# Mutating a nanobody against translation initiation factor IF-3

The starting design is a nanobody modelled against IF-3 from Katanobacteria.

Target sequence: MYLKLNEKIGSKEVRLIDQNGENVGVKSRDEAIKMAKELGLDLLEVSGSAVPPVCKIIDYNKYLYEQKGKLKKSKSKKTELKEFTMSPNISEGDLNVRIKRAKEFLEDGNMVKFTVKFKGREATYPERGEIKIKIIESELNGMGKVERPLQMVGQLMTVTFMPVSK

Starting nanobody: QVQLQESGGGLVQAGGSLRLSCAASGSTSGIYYMGWYRQAPGKEREQVAGILRDGLAWYADSVKGRFTISRDNDTVYLQMNSLKPEDTAVYYCAARERRGLLSESSFRYWGQGTQVTVSS

Co-folded model of the target and the binder:
């Protein structure tokens, strides 16, 4: 079982959130379990990384139902990240092909990442890649919004766009 | 070691044209990227256009289709057409050496600026 309920909670003390969502402070685990059982509910550990761990008085079956709903909603989401890799010396024609594809992906609700990959000594002259990305930003204006700004790590220069909400 | 001298600014009616020039002199062999910035009163300085030695160029959205940057060795030009009152600003020529830098602060050389005023 991945979830720690009631007596499965390993800490002797817990930060307790009551059935109304209110933080009622630090309680012993056994007191928190007693409070939950008096309400006909369960004590669930929702954050084990905290000290003391954060626990919540909840209806466990309702919690599982809501978690299944969140997983189903997340899995039905069709947003993907589409990636393009290119040289800083990419031709205008090849760049335009990638831009056209990126527009189509953004219209479909996908995120788009461009990576300029520098080879050898190219990394000492990043300006060419910077200009290519500035061109991409301009051409995608109104269709894509910069999600992650231009950055360079090692020999990779990247920028990420998300679709613009209408 | 590098000096930038701008020329070509002035007063022009809306819809008119101006051509700015910026000549680089001195130890220019290391200059790879040149460009134009502008600053309107009460606003932050913004990049207008940039160009590499081999002619690869970029334009800000606000001027795309109206302005053309070009370069002949160590001289860069900005042809400004269909000028609008919003283009009123001091225009600065800027240059930088080949560096792995991606920000405005990487520009080592700046001109003194030339005023462009577009009247309605």

Numbering is sequential along each chain, not by an antibody scheme. All structures here, and every reported gain, loss or tie, are computational estimates.

The nanobody sits mainly on one target helix. Its CDR1 and CDR2 loops cover the target's Ile131, while its Asp54 pairs with target Arg128. CDR3 meets target Glu127 and Glu130, and framework residues Asp61 and Lys64 hydrogen-bond to target Ser138. Each mutant alters the running best nanobody and is compared with it.

## Mutant 1

Is the interaction with the target likely to be reinforced by p.Gly100Arg?

Prediction: No, it is likely left as is. In CDR3, Gly100 grazes target Pro126, and arginine only brushes target Ala123 and Thr124. Its charge finds no partner, which may explain the tie. The starting design stays.

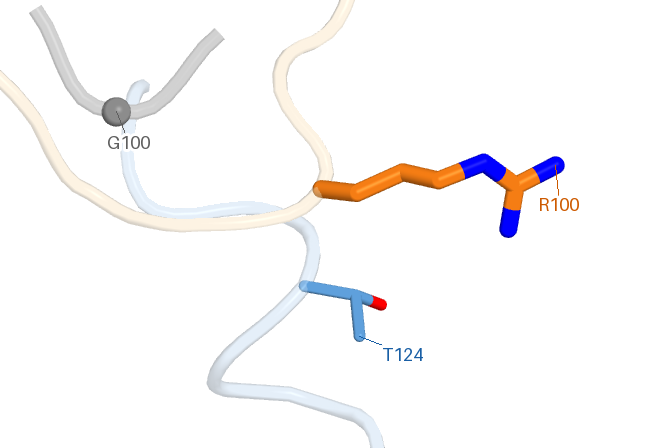
p.Gly100Arg near target Thr124, with the old binder laid onto the new pose (old side chain gray, new orange, target blue). Each close-up shows one of several predicted models, with close polar atoms joined by dashes; only those that persist from model to model count as bonds in the text.

## Mutant 2

Assess whether p.Tyr33Leu damages binding to the target.

Prediction: It doesn't; binding improves. CDR1's Tyr33 rests against target Ile131, whereas leucine makes no lasting contact. The binder's Tyr32 gains target Tyr125 and a hydrogen bond to Glu127, and its Trp58 trades target Ile135 for Ile131. Removing the ring may let these neighbors settle better, despite lost hydrogen bonds to target Lys134. Leu33 is carried forward.

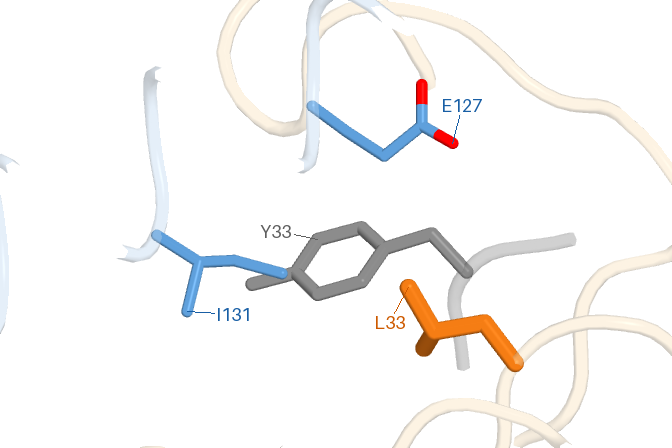
p.Tyr33Leu beside target Glu127 and Ile131.

## Mutant 3

Is the p.Leu102Tyr version a better binder than the running best?

Prediction: No, it is a far poorer binder. CDR3's Leu102 lies against target Glu127, Glu130 and Lys134, its backbone hydrogen-bonded to Glu130. With tyrosine, no reliable pose emerges; the ring may be too bulky. Leu102 stays.

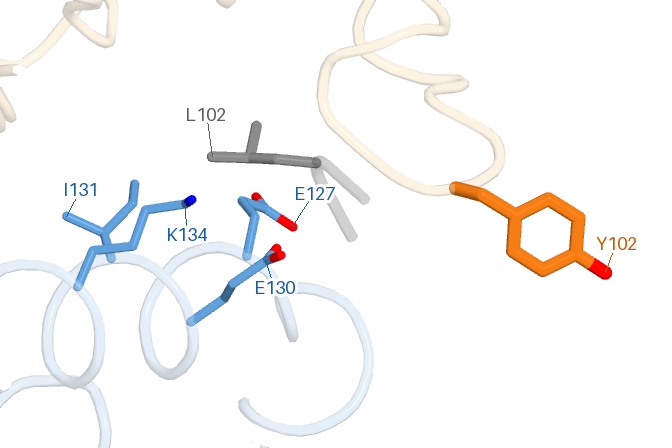
p.Leu102Tyr laid onto the earlier pose, with target Glu127, Glu130, Ile131 and Lys134.

## Mutant 4

True or false: compared with the running best, p.Gly100Ser changes binding very little.

Prediction: False; binding deteriorates sharply. Gly100 now makes a backbone hydrogen bond to target Glu127, and the serine mutant cannot be placed with confidence. The loop may need glycine's flexibility in this arrangement, although the starting design tolerates arginine. Gly100 stays.

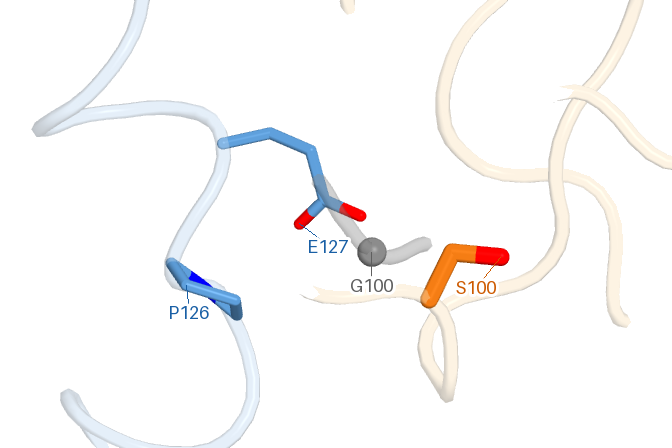
p.Gly100Ser near target Pro126 and Glu127.

## Mutant 5

Does combining p.Tyr32Phe, p.Trp58Tyr, p.Leu101Ala and p.Leu102Gly reduce affinity for the target?

Prediction: Yes, affinity seems to fall steeply, and the pose becomes uncertain. Phenylalanine lacks the hydroxyl of Tyr32, a hydrogen-bond partner of target Glu127. The other mutations shrink side chains covering target Pro126, Glu130, Ile131 and Lys134. Lost packing is plausible, but no single mutation can be blamed. None is kept.

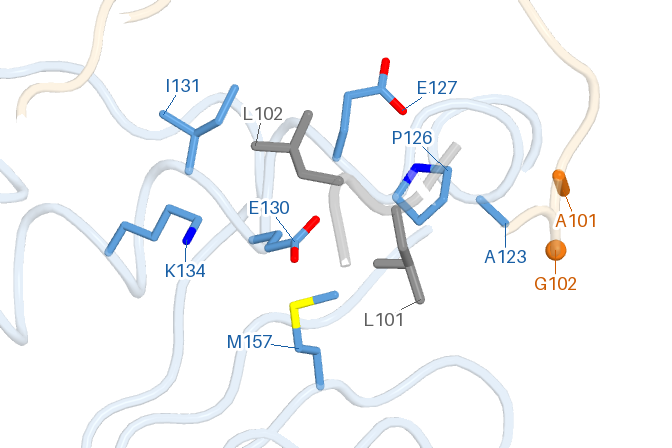
p.Leu101Ala and p.Leu102Gly laid onto the earlier pose, with target Pro126, Glu127, Glu130 and Lys134.

## Mutant 6

Are p.Tyr32Arg, p.Leu52Met, p.Leu101Ile and p.Ser103Gln together likely to reinforce the interaction?

Prediction: No, they likely undermine it severely. The set alters binder residues touching target Tyr125, Pro126, Arg128 and Ile131, plus Ser103, whose backbone bonds to target Glu130. No trustworthy pose remains to tell their effects apart, and all are dropped.

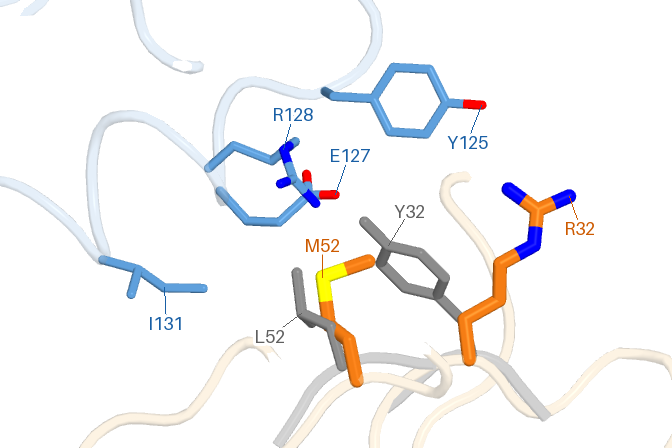
p.Tyr32Arg and p.Leu52Met laid onto the earlier pose, with target Tyr125, Glu127, Arg128 and Ile131.

## Mutant 7

Assess whether p.Leu102Ile damages binding to the target.

Prediction: It doesn't; binding improves. Isoleucine keeps leucine's contacts with target Glu127 and Glu130 but exchanges Lys134 for Ile131. Branching nearer the backbone may suit that hydrophobic residue, outweighing the lost bond from binder Ser103 to Glu130. Ile102 is carried forward.

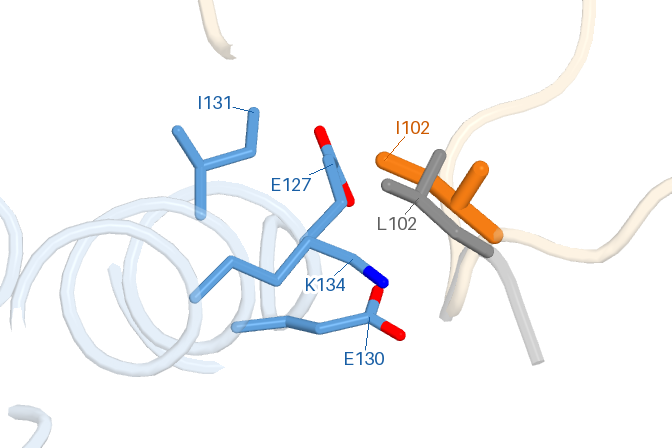
p.Leu102Ile among target Glu127, Glu130, Ile131 and Lys134.

## Mutant 8

Does the p.Arg99His version bind better than the running best?

Prediction: No, they are on par. CDR3's Arg99 leans on target Tyr125, whereas His99 makes a backbone hydrogen bond to target Glu127. The exchange appears even, and Arg99 stays.

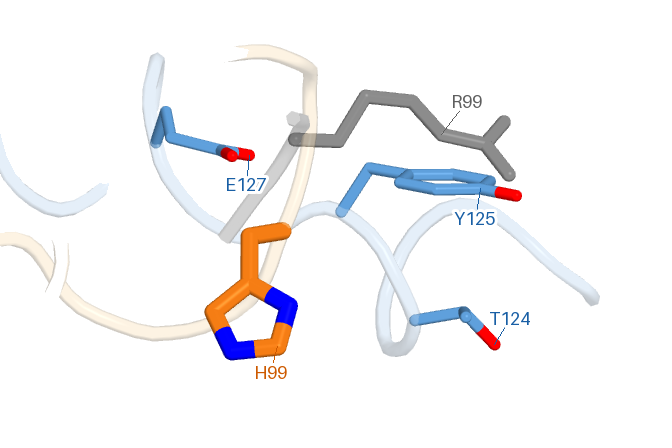
p.Arg99His near target Thr124, Tyr125 and Glu127.

## Mutant 9

True or false: p.Gly100Tyr changes binding very little.

Prediction: False; binding deteriorates greatly. As with serine, replacing the glycine bonded to target Glu127 leaves no dependable pose. Small and large replacements both fail, suggesting that backbone shape matters in this arrangement. Gly100 stays.

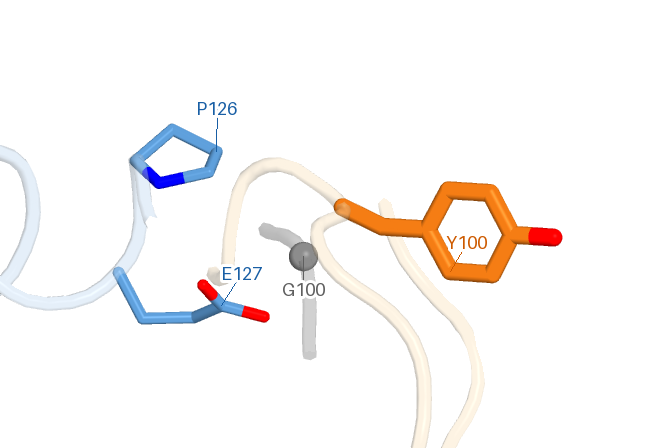
p.Gly100Tyr near target Pro126 and Glu127.

## Mutant 10

Do p.Leu52Phe, p.Trp58Val, p.Leu101Phe and p.Ile102Leu together reduce affinity?

Prediction: Yes, affinity seems to drop sharply. The original residues cover the target helix from Pro126 to Lys134. The replacements are all hydrophobic, yet give no convincing pose, so shape probably matters too. No culprit is isolated, and the set is discarded.

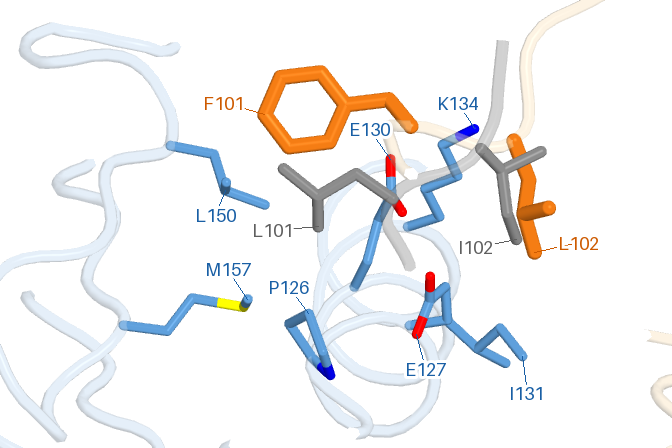
p.Leu101Phe and p.Ile102Leu with target Pro126, Glu130, Ile131 and Lys134.

## Mutant 11

Is p.Leu101Lys likely to reinforce the interaction?

Prediction: No, it likely undermines it badly. CDR3's Leu101 packs against target Pro126 and Glu130; lysine merely skims Glu130, forming no salt bridge. Nonpolar cover seems more valuable here than opposite charge. Leu101 stays.

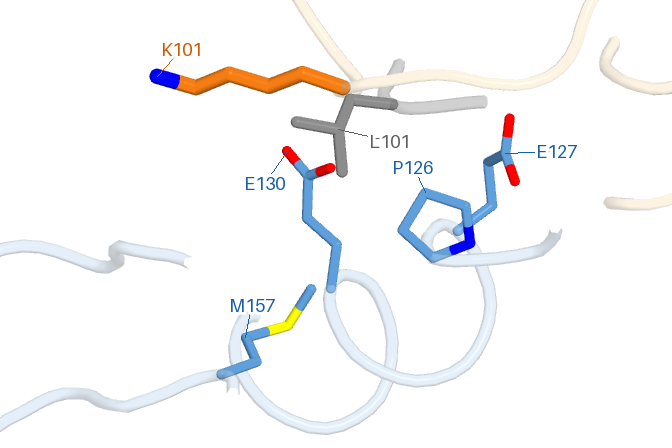
p.Leu101Lys near target Pro126, Glu127, Glu130 and Met157.

## Mutant 12

Assess whether p.Leu52Ser damages binding to the target.

Prediction: It does; binding suffers heavily. CDR2's Leu52 nestles against target Arg128 and Ile131. Small, polar serine probably cannot replace that packing, and the pose is left unresolved. Leu52 stays.

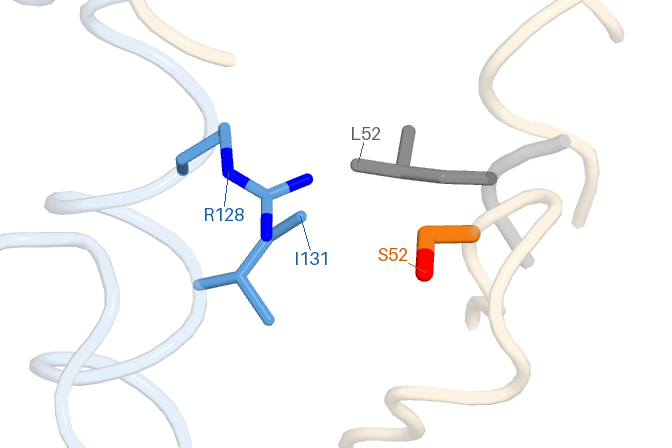
p.Leu52Ser beside target Arg128 and Ile131.

## Mutant 13

Is the p.Leu56Trp version a better binder than the running best?

Prediction: No, it is much poorer. CDR2's Leu56 fits against target Ile131 and Lys132. Tryptophan yields no reliable placement, perhaps because its double ring crowds the helix. Leu56 stays.

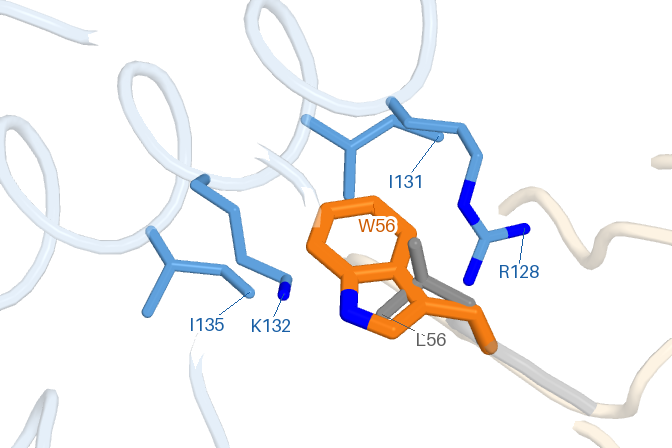
p.Leu56Trp laid onto the earlier pose, with target Arg128, Ile131, Lys132 and Ile135.

## Mutant 14

True or false: together, p.Leu52Met, p.Arg96Tyr, p.Gly100Ser and p.Ile102Gly change binding very little.

Prediction: False; binding deteriorates markedly, with no credible pose. Binder Arg96 only grazes target Glu127, but Leu52 and Ile102 both cover target Ile131. Serine at 100 is already harmful alone, though any of the mutations may contribute. None is kept.

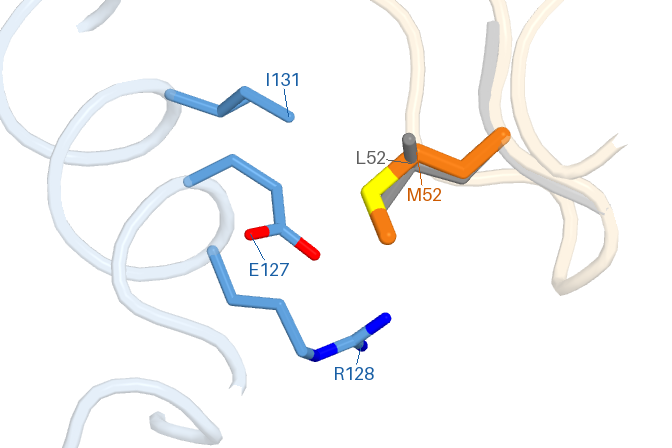
p.Leu52Met laid onto the earlier pose, with target Glu127, Arg128 and Ile131.

## Mutant 15

Does p.Ile102Trp reduce the binder's affinity for the target?

Prediction: Yes, affinity seems to decrease greatly. Tryptophan keeps isoleucine's contacts with target Glu130 and Ile131, trading Glu127 for Lys134. Binder Leu101 loses target Pro126, while CDR2 gains contacts. These shifts do not explain so large a drop, though tyrosine's result also suggests that rings fit poorly. Ile102 stays.

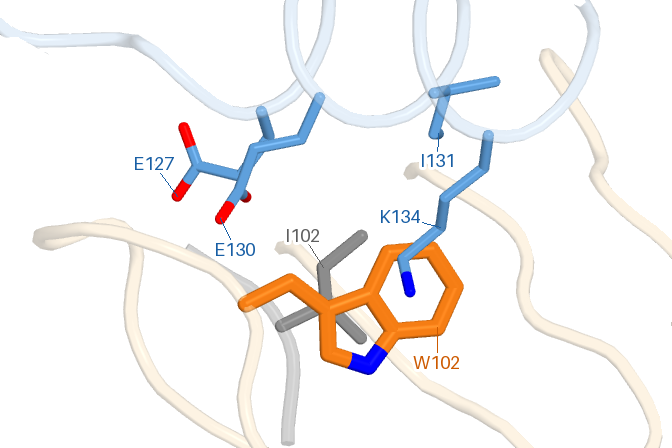
p.Ile102Trp among target Glu127, Glu130, Ile131 and Lys134.

## Mutant 16

Are p.Tyr32Pro, p.Trp58Tyr, p.Arg96Met and p.Arg99His together likely to reinforce the interaction?

Prediction: Yes, it is likely reinforced. Pro32 gives up tyrosine's hold on target Tyr125 and Glu127, while His99 packs against both and hydrogen-bonds to Glu127. Tyr58 preserves tryptophan's contacts with target Ile131 and Lys134, and Met96 loses arginine's faint touch. Binder Ile102 gains target Lys134 as Leu101 loses Glu130. His99 may take over Tyr32's role, but it is neutral alone, so credit belongs to the set. All are carried forward.

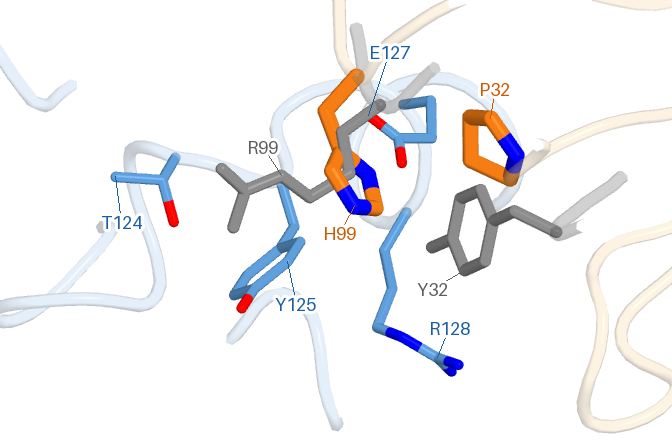
p.Arg99His and p.Tyr32Pro with target Thr124, Tyr125, Glu127 and Arg128.

## What this target wants

The best design overall carries p.Tyr32Pro, p.Tyr33Leu, p.Trp58Tyr, p.Arg96Met, p.Arg99His and p.Leu102Ile. It has a confidently modelled interface and is predicted to bind far better than the starting design.

Final nanobody: QVQLQESGGGLVQAGGSLRLSCAASGSTSGIPLMGWYRQAPGKEREQVAGILRDGLAYYADSVKGRFTISRDNDTVYLQMNSLKPEDTAVYYCAAMERHGLISESSFRYWGQGTQVTVSS

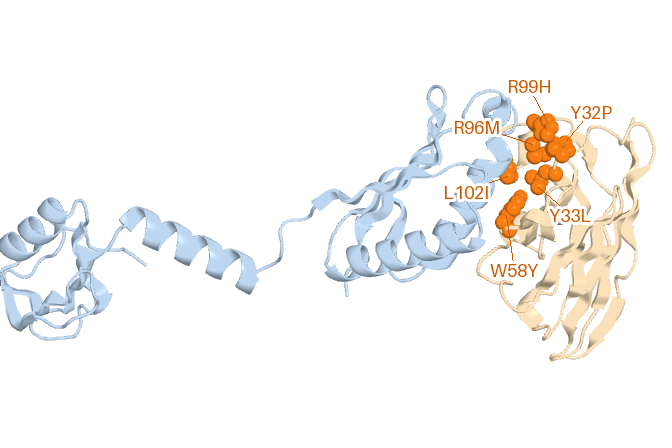
The final complex, target pale blue and binder pale orange, with side chains that differ from the start as orange spheres.

The predictions favor medium-sized aliphatic side chains around target Ile131: binder Leu52, Leu56 and Ile102, supported by an aromatic residue at 58. They also favor Leu101 against target Pro126, and Gly100 with its backbone bonded to target Glu127. His99 serves target Tyr125 and Glu127 within the final combination.

Polar contacts flank this core, with binder Asp54 meeting target Arg128, Asp61 meeting Ser138 and Asn141, and Lys64 meeting Ser138 and Glu139. These positions are never varied, so their importance is untested.

The predictions argue against large rings at binder positions 56 and 102, serine at 52, lysine at 101, and serine or tyrosine at 100. They also prefer leucine to tyrosine at 33, even though leucine makes no steady contact.